# A nanobody against a VOC family protein

Our target was a VOC family protein from Pseudomonadota.

Target sequence: MPEPQAHFGAVIFAKDLQRLAQFYEQVIGLSRQQGAADHVLLAGPGFELVIHAIPARIAAGIVITTPPERRSETPIKLFFNVASLQAARETAQRLGGDIVADEQGWLIRGARVCDGLDPEGNVLQLRQHPA

Starting nanobody, numbered sequentially like the target: QVQLVESGGGSVQAGGSLRLSCAASGVTSGITDMGWFRQAPGKQREFVAAILINYKPIYYADSVKGRFTITRDNAKNTMYLQMDSLKPEDTAVYYCNAMDSREGVPDKEYWGQGTQVTVSS

Modelled complex:
Amino acid sequence: MPEPQAHFGAVIFAKDLQRLAQFYEQVIGLSRQQGAADHVLLAGPGFELVIHAIPARIAAGIVITTPPERRSETPIKLFFNVASLQAARETAQRLGGDIVADEQGWLIRGARVCDGLDPEGNVLQLRQHPA
Amino acid sequence: QVQLVESGGGSVQAGGSLRLSCAASGVTSGITDMGWFRQAPGKQREFVAAILINYKPIYYADSVKGRFTITRDNAKNTMYLQMDSLKPEDTAVYYCNAMDSREGVPDKEYWGQGTQVTVSS
């Protein structure tokens, strides 16, 4: 059992569990771990992300548009480091999300930073560090 | 084994406010989430708002976001729906709902009897 536990993590509640989990798995490059019927566990270096299903009867009453509207009531933005903003942006578009173009981003200590949306309208940020 | 009783319905003019209450009694310790649904004459019951227990998220239907606020008083086992800026389209019977979805226990869903809300032009 000796895998180290993550030092931090987040939980995202999803209307469409598998679609949202696929976005984070493929756009960010997180590793899918053993989960359950009502959640998917994704892991990165020192980090765990749980995608957790919204109860079905509540989820049925939630409408997510295509493209998704930004969820404005959530004052938290997760960020992730990625090897390539370009590759992540292409994958995000294919999977129903969006990462803004480099021209709409900025720099933090040399890393290129771009915000975006996952397929359910949660705001996230991606960072690409110099090679 | 959970009973839900709604109160606070009534008639108001458009632009007005009402506050609904839902008191839960019986074996309430297993409830995992509570919510409000509504049904207008001739329409299907629709989701309005929900609160998942123990600091989990709150959800609203798009049609009520910014106008309705759901809260819960854990000490009183009572859920509230504050309805502001009411519109004639909000006219419906409002039902309190609770779910026990604990792991390892069959799901149980509970409904109140409903309370009428009427919003006139």
């Amino acid at each position: 059992m000796p895998e180290p536990q993550a030092h931090f993590g987040a939980v995202i509640f999803a209307k469409d569990l598998q679609r949202l989990a696929q976005f984070y798995e493929q756009v960010i490059g997180l590793s899918r771990q053993q989960g359950a019927a009502d959640h998917v566990l994704l892991a990165g270096p020192g980090f765990e992300l749980v995608i957790h299903a919204i109860p079905a009867r509540i989820a049925a009453g939630i409408v997510i548009t295509t493209p998704p509207e930004r969820r404005s009531e959530t004052p938290i933005k997760l960020f992730f480091n990625v090897a390539s903003l370009q590759a992540a942006r292409e994958t995000a578009q294919r999977l129903g999300g969006d990462i803004v173009a480099d021209e709409q981003g900025w720099l933090i200590r040399g890393a290129r930073v771009c915000d975006g949306l996952d397929p359910e309208g949660n705001v996230l940020q991606l960072r690409q560090h110099p090679a | 084994q959970v009973q839900l009783v709604e109160s606070g319905g009534g008639s108001v003019q458009a632009g007005g406010s009402l506050r609904l209450s839902c008191a839960a009694s019986g074996v309430t310790s297993g409830i995992t989430d509570m919510g409000w649904f509504r049904q207008a004459p001739g329409k299907q019951r629709e989701f309005v708002a929900a609160i998942l227990i123990n600091y989990k998220p709150i959800y609203y239907a798009d049609s009520v976001k910014g106008r309705f606020t759901i809260t819960r008083d854990n000490a009183k086992n009572t859920m509230y729906l504050q309805m502001d800026s009411l519109k004639p389209e909000d006219t419906a019977v409002y039902y309190c709902n609770a779910m026990d979805s604990r792991e390892g226990v069959p799901d149980k869903e509970y409904w109140g009897q409903g309370t009428q809300v009427t919003v006139s032009s």

Nothing here was measured in the laboratory; all structures and effects on binding are computed predictions.

## 1. L52D

We began in the nanobody's CDR2, where L52 rested against the target's P55, and the replacement was L52D. This design ranked lower than the starting one, which remained our best so far, the reference. The aspartate variant could not be placed reliably on the target. A proline ring offers a nonpolar surface, so a short, charged side chain was probably a poor partner.

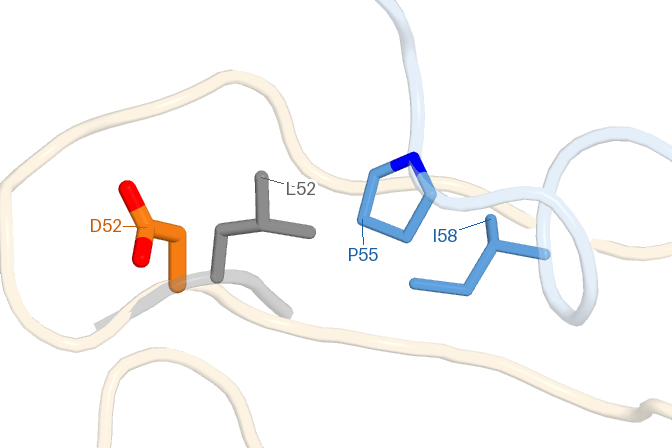
L52D beside the target's P55 and I58, with the old side chain gray, the new one orange and target residues blue. These views use one predicted model apiece and draw its polar contacts as dashes; some don't hold up in repeat predictions, and the text doesn't count them.

## 2. Y59L, A98D and E109Q

This step combined Y59L in CDR2 with A98D and E109Q in CDR3. Y59 lay against the target's I54, I58 and I62, while A98 grazed the target's R57 and E109 formed a salt bridge with it.

The result was a predicted loss, and the reference stayed. No convincing complex emerged. Giving up an aromatic ring or the bridging charge could each have mattered, but we could not separate the effects.

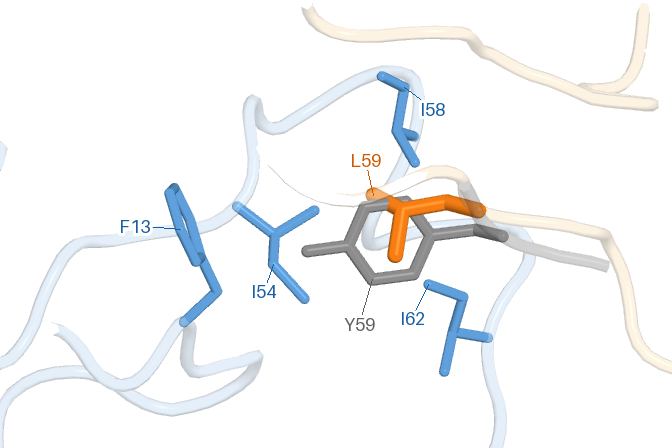
Y59L with the target's F13, I54, I58 and I62.

## 3. V105Y

Next came V105Y, at a CDR3 position with no lasting target contact. The ranking was essentially unchanged, so we kept valine. Tyrosine found no steady partner either, suggesting that its extra bulk lay outside the interface.

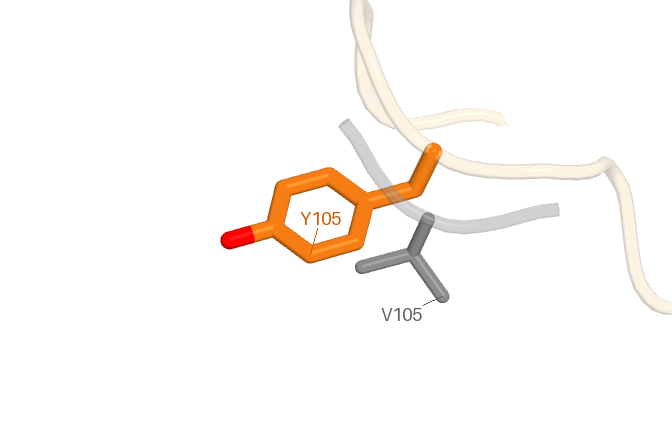
V105Y, with no target residue near enough to be drawn.

## 4. Y59H

Y59H changed only the tyrosine that covered the target's I54, I58 and I62. The variant was predicted to bind more weakly and was set aside. Its position on the target was uncertain. Histidine keeps a ring, but a smaller, more polar one, which presumably suited these greasy isoleucines less well.

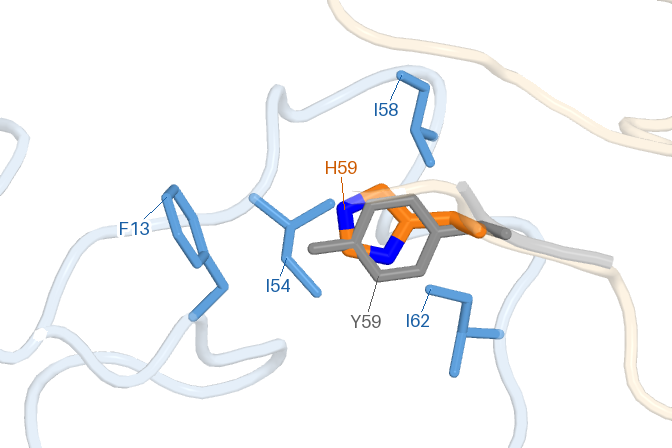
Y59H among the target's F13, I54, I58 and I62.

## 5. L52V

With L52V, we returned to the leucine touching the target's P55. Valine ranked lower, leaving the reference in place, and gave no dependable binding arrangement. Notice that valine is nonpolar too. Like aspartate, however, it is shorter than leucine, so reach may have mattered here alongside hydrophobicity.

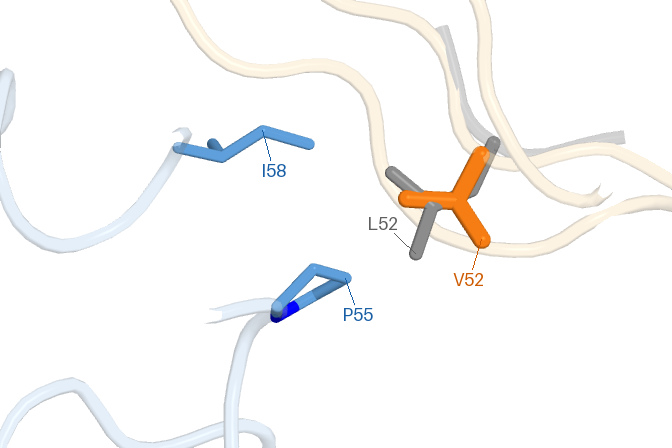
L52V next to the target's P55 and I58.

## 6. D33T, A98G and E109L

Here D33T in CDR1 accompanied A98G and E109L. Both D33 and E109 made salt bridges to the target's R57, which A98 only brushed.

Predicted binding weakened, and none of these replacements was kept. The modelled complex was too uncertain to read contacts from. A plausible explanation is that the arginine had lost its acidic partners, although glycine might also have loosened CDR3.

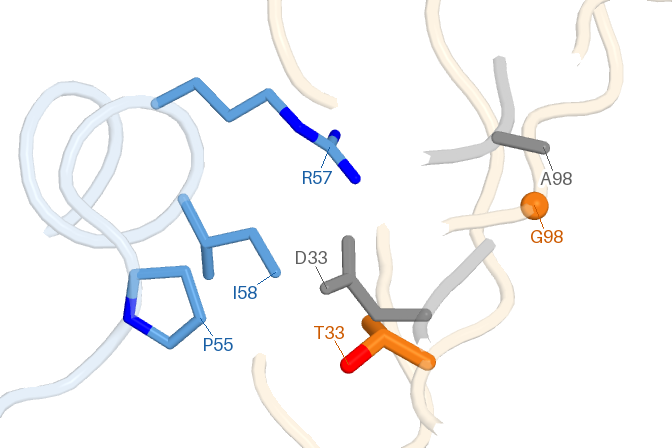
D33T and A98G near the target's P55, R57 and I58.

## 7. D33Q, A50I and N97W

This step brought together D33Q, A50I in CDR2 and N97W in CDR3. The target's R57 had a salt bridge from D33 and a hydrogen bond from N97, and the small A50 sat against the target's I58.

The combination ranked below the reference and was dropped. It had no well-defined placement. Lost polar interactions or crowding by larger side chains could account for that, with no single replacement clearly responsible.

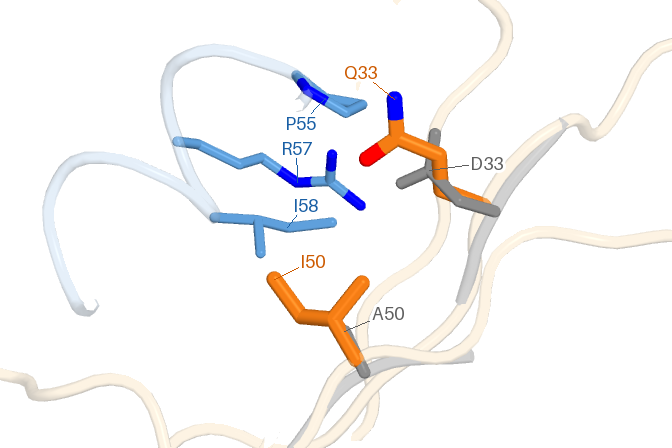
D33Q and A50I, with the variant laid onto the earlier design's pose, beside the target's P55, R57 and I58.

## 8. D33E

D33E kept the negative charge that paired with the target's R57 and lengthened the side chain by one carbon. The prediction was weaker binding, so aspartate stayed. Again, we had no trustworthy complex to inspect. Charge alone was apparently insufficient, and the salt bridge may have depended on aspartate's particular reach.

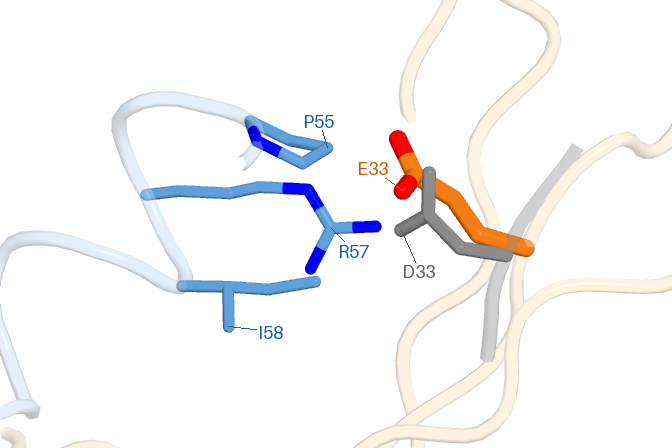
D33E with the target's P55, R57 and I58.

## 9. Y59F

Y59F removed the hydroxyl from the ring lying on the target's I54, I58 and I62. This design was predicted to bind more tightly and became the reference.

Phenylalanine retained those contacts and also reached the target's F13. The patch seemed to favor a large, entirely nonpolar ring. That reading also fitted the earlier losses with histidine and, less conclusively because of its companion replacements, leucine.

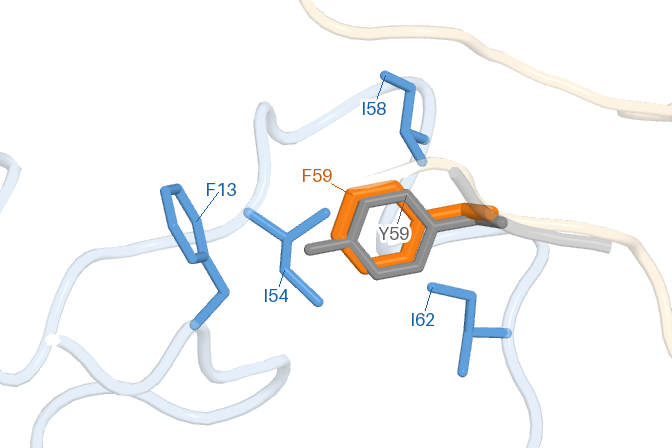
Y59F against the target's F13, I54, I58 and I62.

## 10. P57V

Building on F59, we came to P57V, at a CDR2 proline touching the target's F13. It brought a predicted gain and was carried into the new reference.

Valine still touched F13, and the visible change was nearby. The nanobody's Y55 now leaned against the target's F13 and H52 and formed a hydrogen bond with that histidine. Freeing the backbone from proline's ring may have let the loop settle more closely.

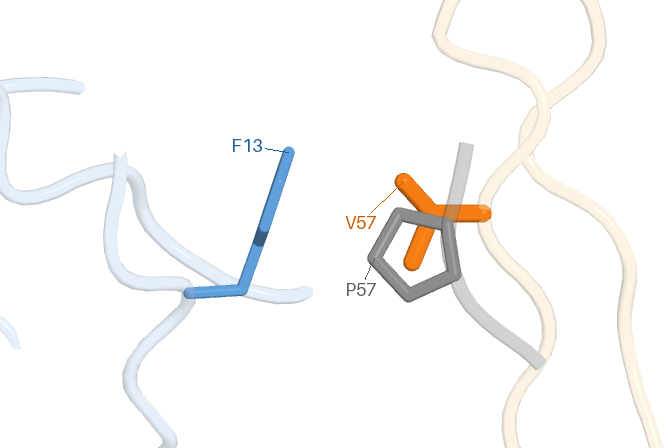
P57V beside the target's F13.

## 11. F59Y

F59Y restored the hydroxyl, now with valine at nanobody position 57. The phenylalanine had been contacting the target's F13, I54, I58 and I62.

This variant ranked far lower, and we retained F59. Tyrosine held on to the isoleucines but lost F13. With the comparison now made in both directions, the likeliest explanation was that a polar hydroxyl fitted badly in this hydrophobic patch.

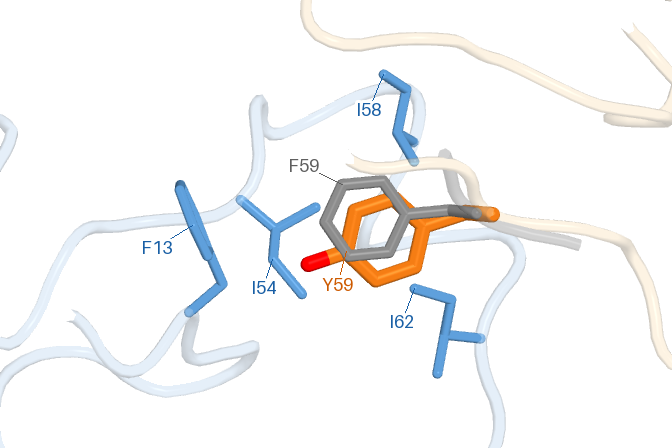
F59Y with the target's F13, I54, I58 and I62.

## 12. V105Y

V105Y came up again, this time in the reference carrying V57 and F59, where V105 still lacked a steady target contact. The ranking held about level, and the reference stood. Tyrosine again made no persistent contact, so this position seemed to contribute little with either side chain.

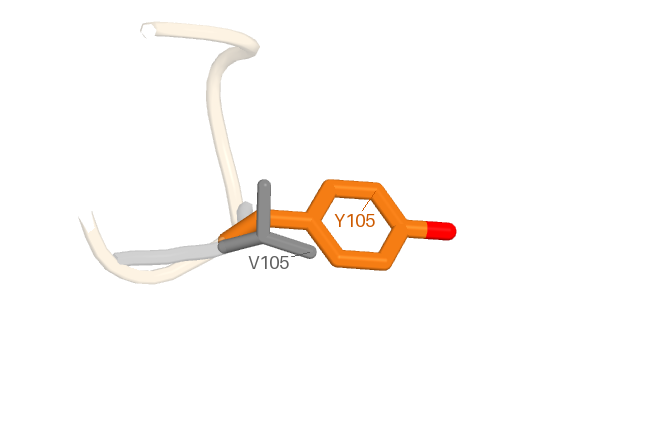
V105Y, with no target residue within drawing distance.

## 13. E103R

E103R reversed a charge in CDR3. In the starting design, E103 had been near the target's similarly charged D38, but in the current reference it had no consistent contact.

Predicted binding stayed about the same, and we kept glutamate. Arginine only skimmed the target's A36 and D38. Opposite charges attract, but such a glancing encounter, probably exposed to water, may have offered little.

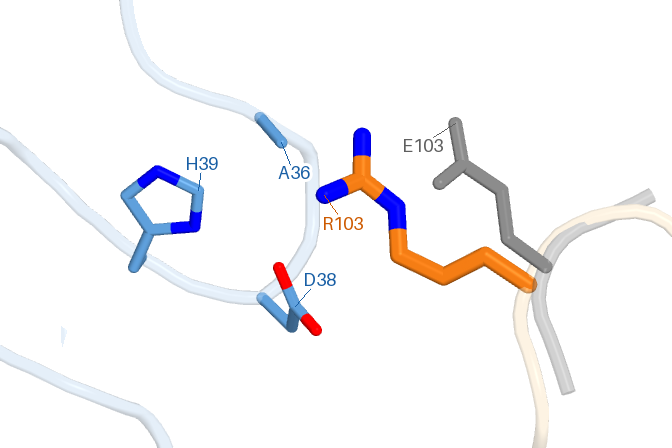
E103R near the target's A36, D38 and H39.

## 14. N54K, Y55H and D100S

This step paired N54K and Y55H in CDR2 with D100S in CDR3. Neither N54 nor D100 touched the target steadily, whereas Y55 lay against the target's F13 and H52 and hydrogen-bonded to the latter.

The design ranked higher, and all three replacements entered the reference. The nanobody's H55 kept the F13 contact but lost those with H52, while K54 and S100 found no regular partners. Elsewhere, the nanobody's D33 gained packing against the target's I58. These contacts did not clearly explain the gain, and no replacement could be credited alone. Evidently, though, the hydrogen bond to H52 was dispensable in this combination.

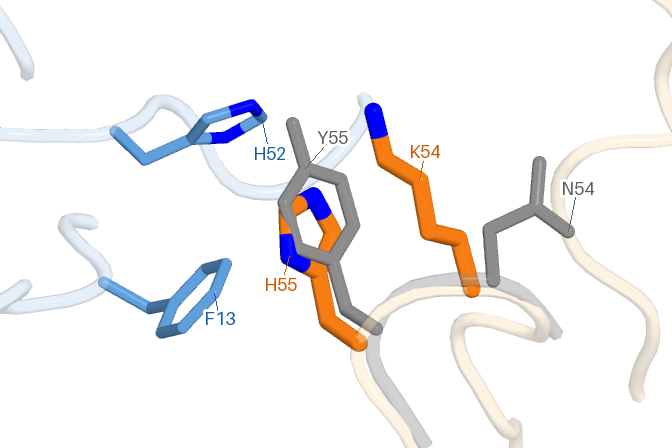
Y55H and N54K near the target's F13 and H52.

## 15. A50S, V57P and E109D

Here the replacements were A50S, V57P and E109D. In the reference, A50 touched the target's I58, V57 touched its F13, and E109 formed a salt bridge with its R57.

The predicted loss was large, so the reference was retained. S50 and the restored proline kept their respective partners, but the shorter D109 only grazed the target's R57. The nanobody's F59 also lost the target's F13, although its H55 gained contact with the target's H52. The broken salt bridge and a shifted CDR2 were both plausible causes, and this step could not distinguish them.

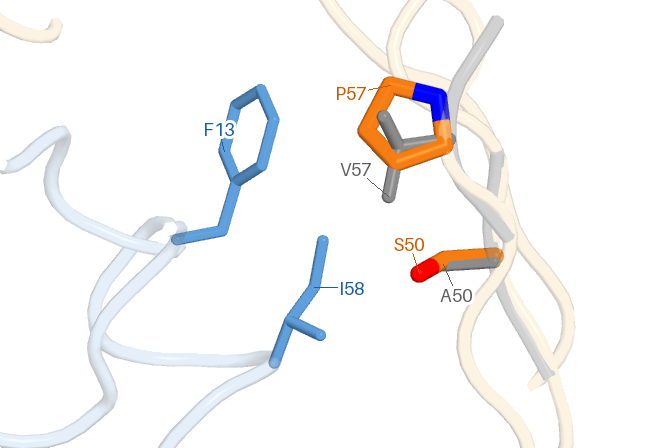
A50S and V57P with the target's F13 and I58.

## What this target wants from a binder

The best design overall came from step 14 and carried N54K, Y55H, P57V, Y59F and D100S. It ranked far higher than the starting nanobody, and its interface was predicted with confidence.

Final sequence: QVQLVESGGGSVQAGGSLRLSCAASGVTSGITDMGWFRQAPGKQREFVAAILIKHKVIFYADSVKGRFTITRDNAKNTMYLQMDSLKPEDTAVYYCNAMSSREGVPDKEYWGQGTQVTVSS

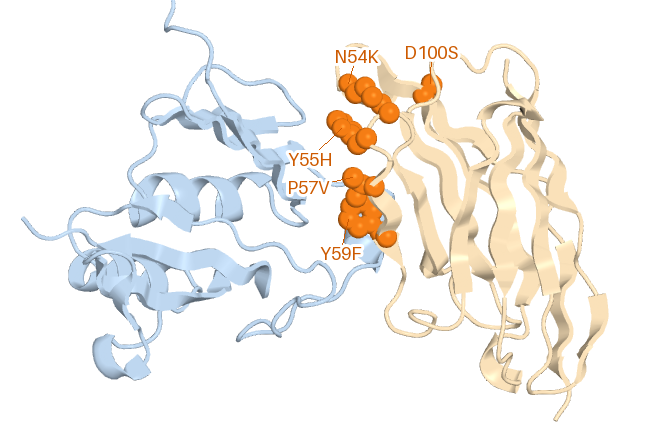
The whole final complex, with the target pale blue, the nanobody pale orange and side chains that differ from the start shown as orange spheres.

So what did the predictions favor? First, they favored nonpolar cover for the target's F13, I54, P55, I58 and I62. Phenylalanine was the preferred residue at nanobody position 59, spanning F13 and the isoleucines. Leucine suited nanobody position 52, reaching P55 and F13, and valine was preferred to proline at position 57. The nanobody's H55 also met F13, while its small A50 and framework F47 met I58, with F47 extending to the target's G61.

Second, they favored keeping the partners of the target's R57. The nanobody supplied salt bridges from D33 and E109, a hydrogen bond from N97, and packing from F37 and M99. Length appeared to matter as well as charge, with the clearest evidence for aspartate at position 33. Glutamate at 109, asparagine at 97 and alanine at 50 were changed only in combinations, so their support was less direct.

The things to avoid, by these predictions, were polar rings at nanobody position 59, shorter or charged side chains at 52, and changes to the acids flanking the target's arginine. Reversing the charge at nanobody position 103 or adding bulk at 105 made little difference. The favored binder fitted the hydrophobic patch closely while holding the target's R57 between acids of the appropriate reach.